# Designing a minibinder for a ubiquitin-like domain-containing protein

The target is a ubiquitin-like domain-containing protein from Petrosaviidae.

Target sequence: MLVQKRKDGGDHGEKEVIQVRVSTGSKWHDISIGATSTFGELKMLLSLVTGLEPREQRLLFKGKEREDSDHLHMVGVKNTDKVLLLEDPAIKERKLRALRNQVLGTPCHTIKV

Starting binder sequence: SARRRLRRLIRRARAAGDVEAFNMARNIWIVMFGEDGSGAGNYDESALRMYLRAAEETFERNQRLRALLAQ

This is the structural model for those sequences.
Amino acid sequence: MLVQKRKDGGDHGEKEVIQVRVSTGSKWHDISIGATSTFGELKMLLSLVTGLEPREQRLLFKGKEREDSDHLHMVGVKNTDKVLLLEDPAIKERKLRALRNQVLGTPCHTIKV
Amino acid sequence: SARRRLRRLIRRARAAGDVEAFNMARNIWIVMFGEDGSGAGNYDESALRMYLRAAEETFERNQRLRALLAQ
């Protein structure tokens, strides 16, 4: 007699979900993520909001830049804690220079700073 | 110090009415030091300088744009 059971893989082991407040410059966004997730996983969610690929993002928490492999709970991120996102400056400058050259046809250093 | 530079940037951005640069600099302050500055004993100076440089560049860019639009 074969018994066929419905599997409900969501009954147990659900991670606590926290809200992380991420600044993307001048504004804050609330991001829902598992409390034991990594900063790399946070960058994946932030890519949906910001359009920046994870490798283009740099994240700061409690005075320190955090690595993709760092776990939120291990560095002490709690519900409603604040993280800062910065677009990687070198990647940003490369994108801006390419856009200027496409539109203006001049090297970036000739543009006033 | 970078902390002093950040405080100066906040003041300058506010005085100029540069809401974008002001909010960027204030958000850096909050994450580095807490809203009231009481949490700021242990921070990565080189990370602060990188984020500060980005906010300074935003302020400088906005100053240039304001000057160009006023011509």

All structures and binding effects here are computed, and none has been measured.

## The second helix and the leucine patch

In the binder's second helix, N27 hydrogen-bonds to target S23, W28 and the G25 backbone, while M32 rests against L60 and G63. Binder loop residue D44 meets target G63 and K64. Can N27D+M32L+D44N out-bind the starting design? No, it is predicted to fall far short, and no reliable binding arrangement emerges. Aspartate lacks asparagine's hydrogen-bond donor, which may matter, but any of the mutations could be responsible.

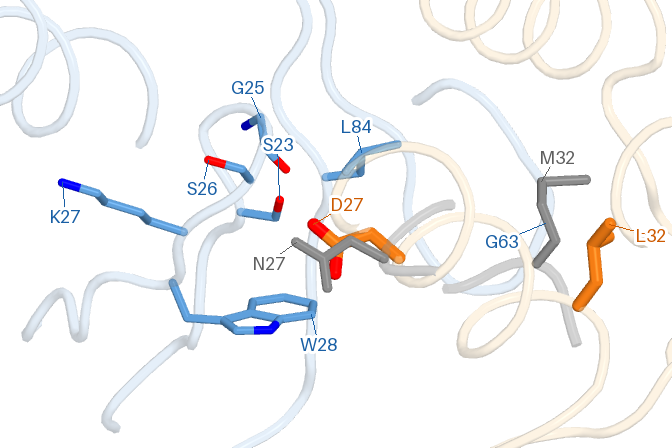
N27D and M32L, overlaid on the earlier design's pose near target S23, W28 and G63, with old side chains gray, new ones orange and target residues blue. Here and below, any dashes link polar atoms that lie close in one sampled model; the description keeps to bonds found in a majority of the models.

In the binder's third helix, Y51 lies on target L60, L84 and L86 and hydrogen-bonds to the R58 and L60 backbone; binder R64 makes no lasting contact. Does Y51F+R64Q outperform the starting design? Yes, it is predicted to, and it becomes the best design so far. F51 gives up the hydrogen bonds but keeps the leucines, suggesting that this patch needs the ring more than the hydroxyl. Q64 stays off the target, though it may contribute indirectly.

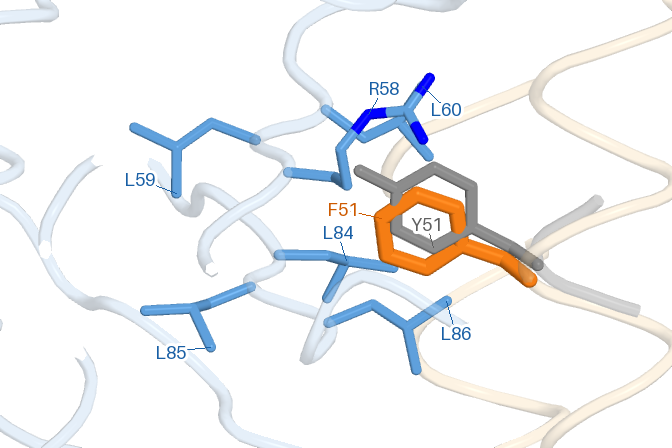
Y51F beside target R58, L60, L84 and L86.

Binder A40, in the loop, grazes target K62 and G63, and A47, in the third helix, grazes L60 and E65. Is A40V+A47I likely to improve, impair or maintain binding? It likely impairs it. I47 reaches target E65, but V40 has no stable contact, and binder D44 slips off K64. A greasy side chain is a poor partner for glutamate, and the added bulk may displace the loop.

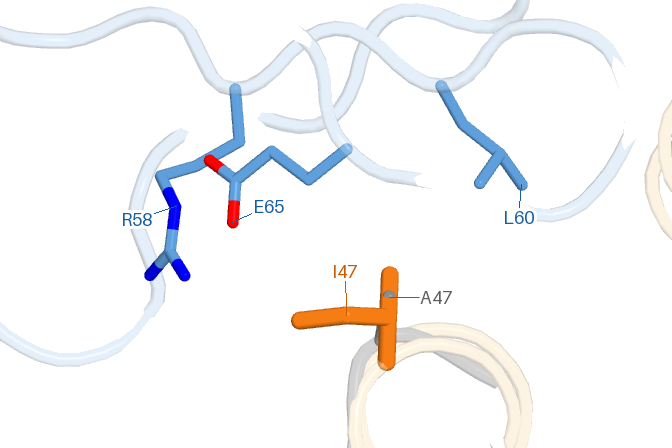
A47I near target R58, L60 and E65.

Can A47V+F51L, changing that same small alanine and the ring on the target's leucines, out-bind the best design so far? No, it is predicted to fall short. V47 touches target L60, but L51 no longer reaches L84. Binder I28 also loses L84, and V31 loses F61 and K82. Leucine may be too small to fill the patch, although valine could share the blame.

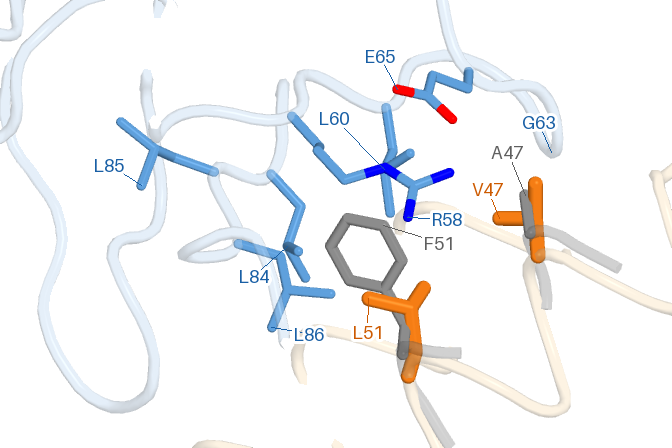
F51L and A47V among target L60, E65, L84 and L86.

## Around the target's F61–K64 turn

Binder V31, in the second helix, nestles among target L60, F61, K82 and L84, with a backbone hydrogen bond to G63. Binder N27 bonds to target S23. Does N27S+V31I outperform the best design so far? No, it is predicted to underperform badly. S27 keeps the S23 bond and touches L84, while I31 adds V83 to valine's neighbors. These contacts do not explain the drop.

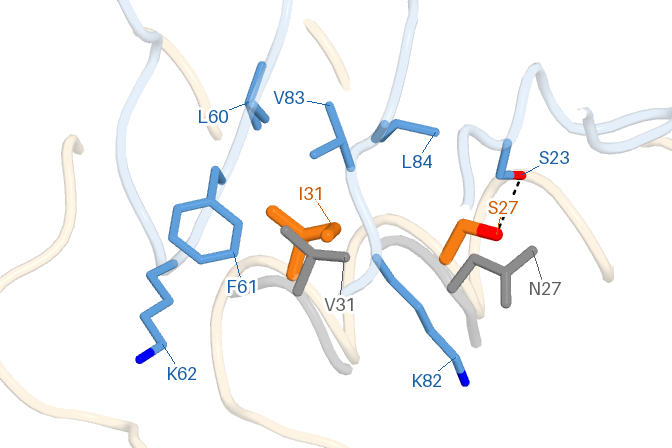
V31I and N27S near target S23, F61, K82, V83 and L84.

What does V31I+N42V do to binding, pairing the same mutation with one at a binder loop residue that only brushes target K64? It likely impairs it. I31 now adds target K62, V42 skims K62 and K64, and binder N27 gains L84. Both isoleucine variants lose ground despite new contacts, so the pocket may be sized for valine, though neither tests V31I alone.

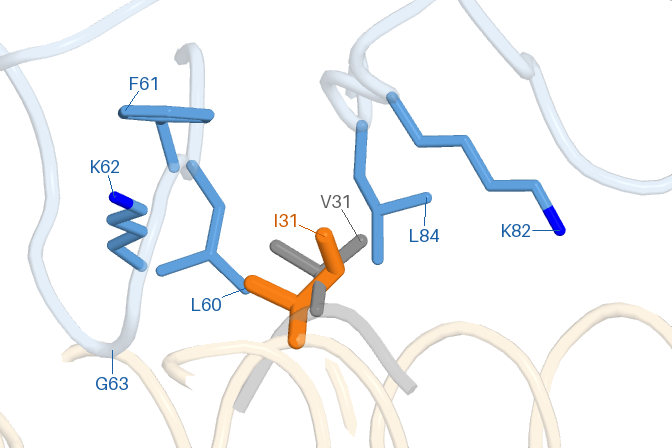
V31I among target L60, F61, K62, K82 and L84.

Binder V31, A47 and F51 all border target L60, with A47 only just in reach. Can V31N+A47L+F51Q out-bind the best design so far? No, it is expected to fall far short, and the model cannot place it with confidence. Polar amides replace two hydrophobic anchors, probably a poor trade against a leucine-rich surface, and L47 adds bulk besides.

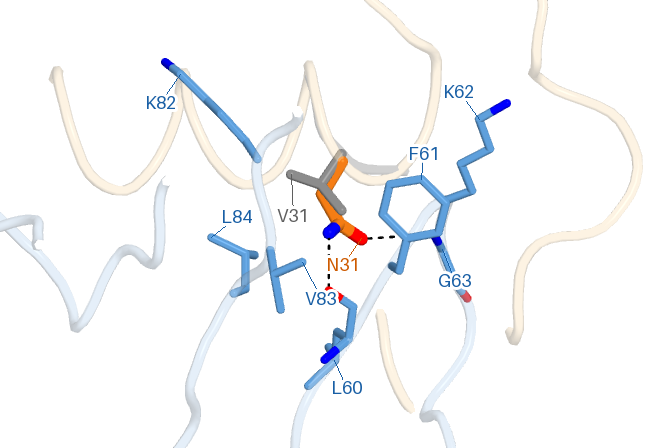
V31N near target L60, F61, K82 and L84.

Binder M24, in the second helix, touches target G25 and S26. Binder D44 lies against target K64 and bonds backbone to backbone with G63. Does M24T+D44K outperform the best design so far? No, the prediction is far weaker binding. T24 keeps G25 and hydrogen-bonds to the S26 backbone. K44 keeps the G63 bond but leaves K64, plausibly because the two lysines repel.

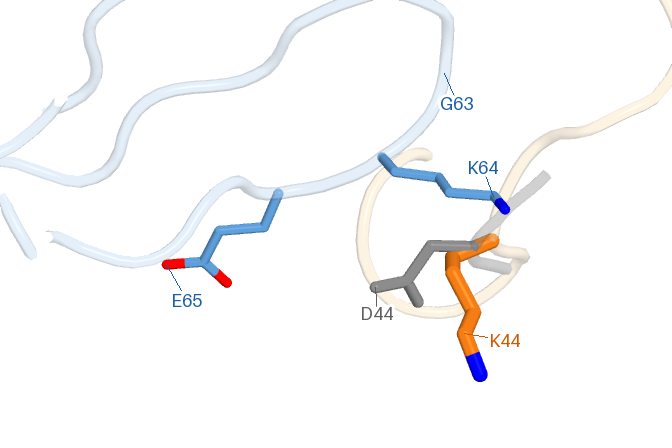
D44K beside target G63, K64 and E65.

## The third helix and the loop before it

Binder M32 touches target L60 and G63, and F51 covers L60, L84 and L86. Will M32T+F51W improve, impair or maintain binding? It likely maintains it, so the best design so far keeps its place. W51 extends to target R58 and L59, but the shorter T32 loses L60, and binder A54 loses L86. A gain and a loss may be cancelling.

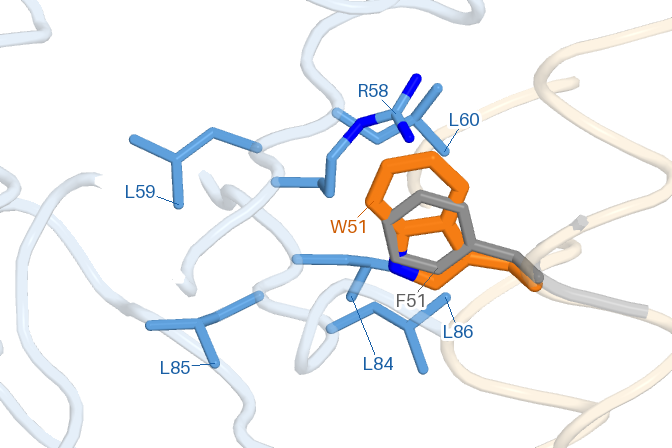
F51W against target R58, L59, L60, L84 and L86.

Binder N42 brushes target K64, D44 holds G63 and K64, and F51 sits on the leucines. Can N42S+D44Q+F51W out-bind the best design so far? Yes, by prediction it can, and all three mutations carry forward. W51 again reaches target R58 and L59, this time with binder M32 intact. Q44 keeps aspartate's contacts and adds a hydrogen bond to the target's E65 backbone. S42 stays peripheral, and binder N27 loses its bond to S23. The broader ring and longer amide both look useful, but their shares cannot be separated.

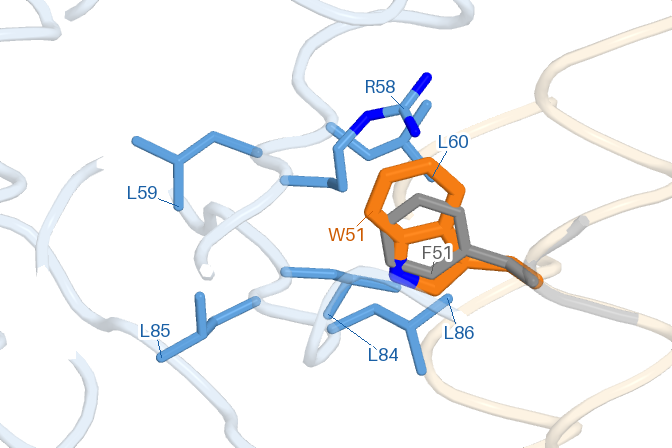
F51W beside target R58, L59 and leucines L60, L84 and L86.

Binder Q44 now spans target G63 to E65, W51 spans R58, L59 and the leucine patch, and S46 in the third helix has no regular partner. Does Q44D+S46R+W51F outperform the best design so far? No, it is modelled to underperform. The E65 bond and the R58 and L59 contacts disappear, while R46 finds nothing to hold. Binder N27 regains target S23, apparently too little compensation. This supports keeping Q44 and W51 as a pair.

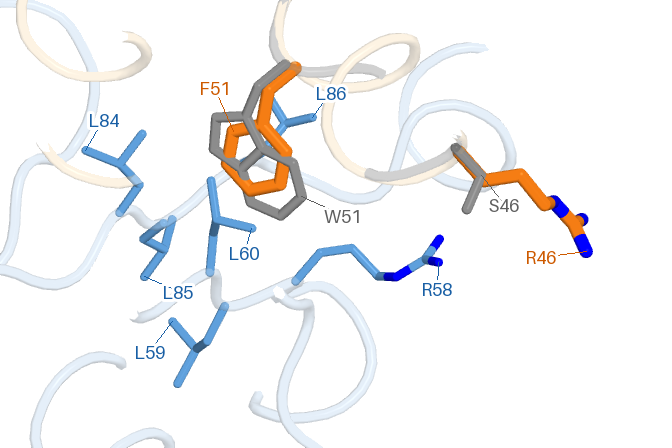
W51F and S46R, with target R58, L59, L60, L84 and L86.

Binder M32 and loop residue Y43 both press against target G63, and M32 also meets L60. How should M32H+Y43K affect binding? It likely impairs it severely, leaving no dependable model of the complex. Glycine exposes backbone that large side chains can cover. Histidine may be too polar for L60, and lysine would bring positive charge near target K62 and K64.

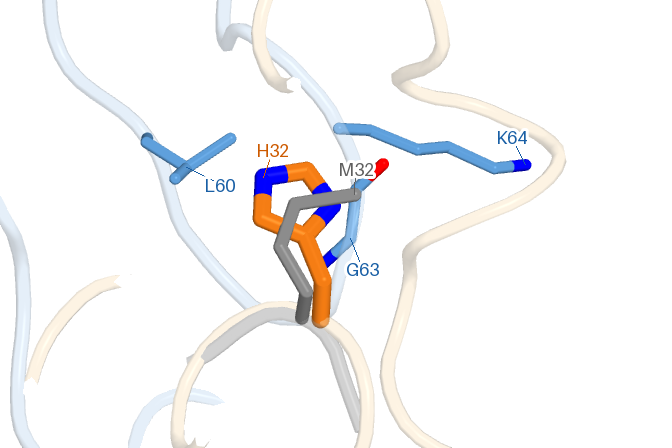
M32H, overlaid on the earlier design's pose near target L60, G63 and K64.

Binder E20, in the second helix, grazes target S26; S42 skims K62 and K64; and Q44 bonds to the G63 and E65 backbone. Can E20Q+S42G+Q44I out-bind the best design so far? No, it is predicted to fall far short, with its placement uncertain. Isoleucine cannot make a side-chain hydrogen bond, and glycine may loosen the loop.

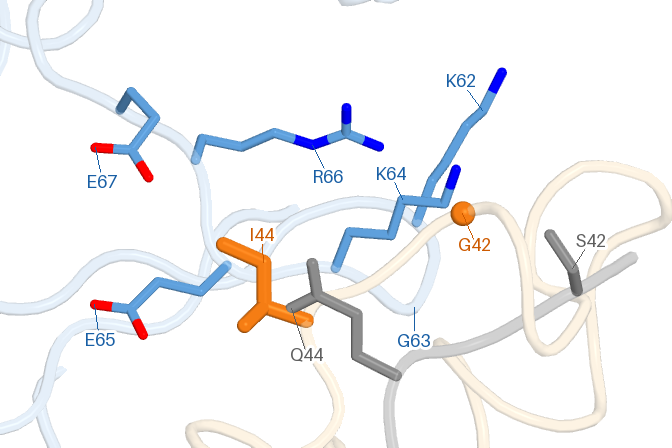
Q44I and S42G, overlaid on the earlier design's pose along target K62 to E67.

Binder V31 and Q44 both make backbone hydrogen bonds to target G63, with V31 also tucked against F61. Does V31I+Q44N outperform the best design so far? No, it is expected to do much worse, and no convincing complex forms in the model. Isoleucine may again crowd the pocket, while asparagine may be too short to reach target E65.

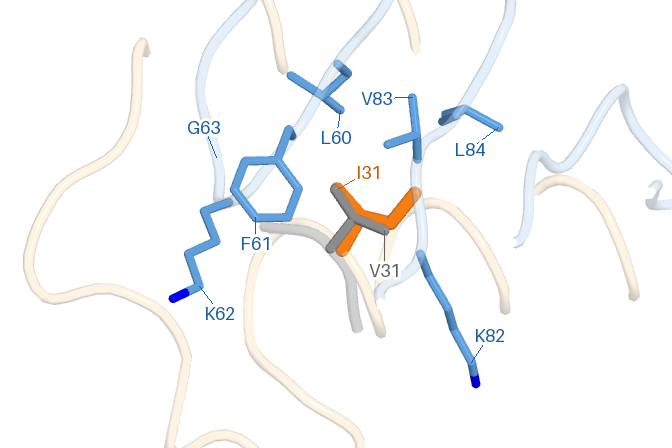
V31I near target L60, F61, G63, K82 and L84.

## The second helix and the target's G25–S26 loop

Binder E20 lies at the fringe of target S26, and M24 leans on G25. Would E20M+M24L improve, impair or maintain binding? It likely impairs it greatly, and the binder's position becomes unresolved. Such light contacts hardly explain so large an effect. Perhaps the unbranched methionine at 24 fits this loop especially well, or the charge at 20 matters.

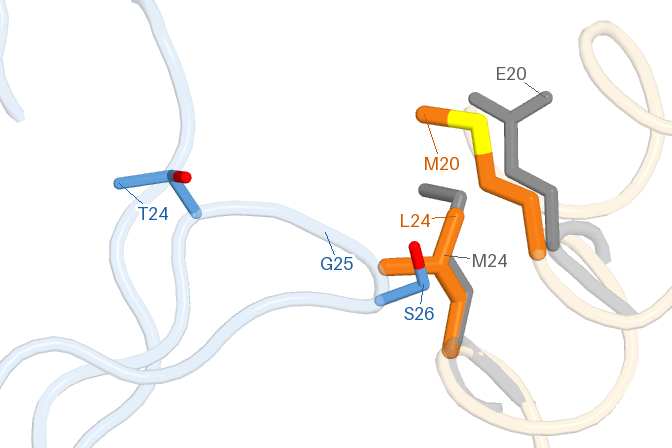
M24L and E20M, overlaid on the earlier design's pose near target T24, G25 and S26.

Binder I28, in the second helix, touches target L84, while loop residue E35 has no consistent contact. Can I28L+E35D out-bind the best design so far? No, the prediction is a tie, and the mutations are not kept. L28 still meets L84, D35 remains unengaged, and binder N27 gains a hydrogen bond to target K82. Preserving hydrophobic size at 28 and charge at 35 seems to be enough.

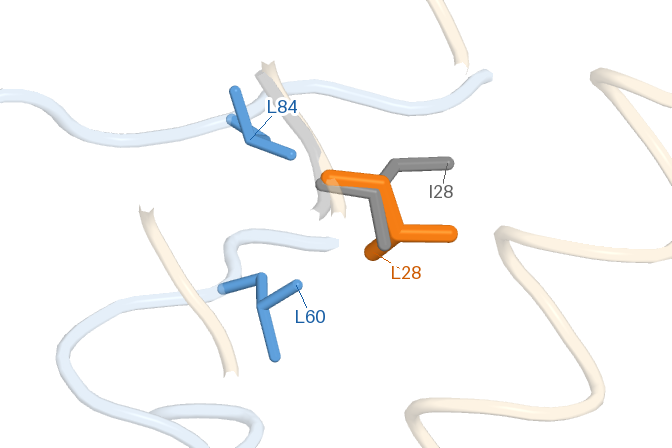
I28L beside target L60 and L84.

Along one face of that helix, binder M24 meets target G25, I28 meets L84, and M32 meets L60 and G63. Does M24H+I28N+M32T outperform the best design so far? No, it is predicted to underperform by a wide margin. H24 and N28 keep their neighbors, but T32 loses L60 and binder V31 loses F61. New contacts from binder N27 to target W28 and from I30 to K82 do not make up the difference. The face has probably become too polar for the leucines.

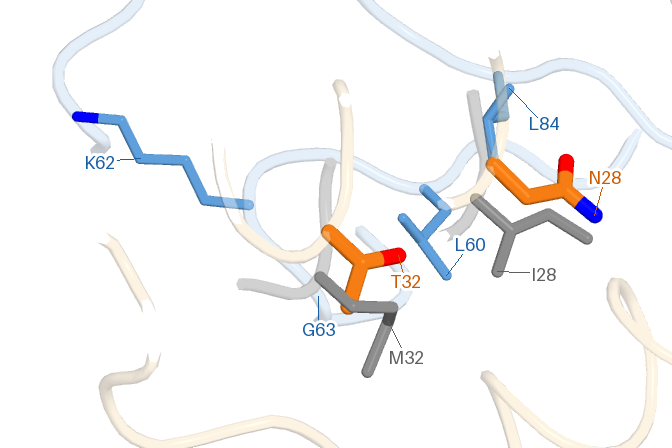
M32T and I28N near target L60, G63 and L84.

## What the target wants

The best design overall carries N42S+D44Q+Y51W+R64Q relative to the start and is predicted to bind better, with a confidently modelled interface.

Final binder sequence: SARRRLRRLIRRARAAGDVEAFNMARNIWIVMFGEDGSGAGSYQESALRMWLRAAEETFERNQQLRALLAQ

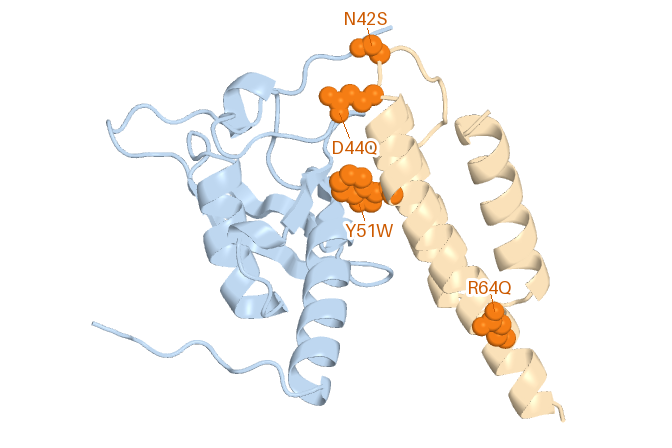
The final complex, with the target pale blue, the binder pale orange and side chains that differ from the start as orange spheres.

The predictions favor hydrophobic cover for target L60, L84 and L86. That means a large aromatic at binder position 51, with tryptophan also reaching R58 and L59, supported by isoleucine or leucine at 28 and methionine at 32. Binder M50 and A54 complete the cover over L86.

At the target's F61–K64 turn, they favor valine at binder position 31, tyrosine at 43 and glutamine at 44. Positions 31 and 44 both bond to the G63 backbone, and glutamine also reaches that of E65. Near target G25 and W28, they favor retaining binder M24 and N27.

Since mutations were always tested in groups, the cautions are inferences: avoid polar residues facing the leucines, extra bulk at binder positions 31 and 47, and lysine near target K64. Additional contacts alone do not ensure better predicted binding.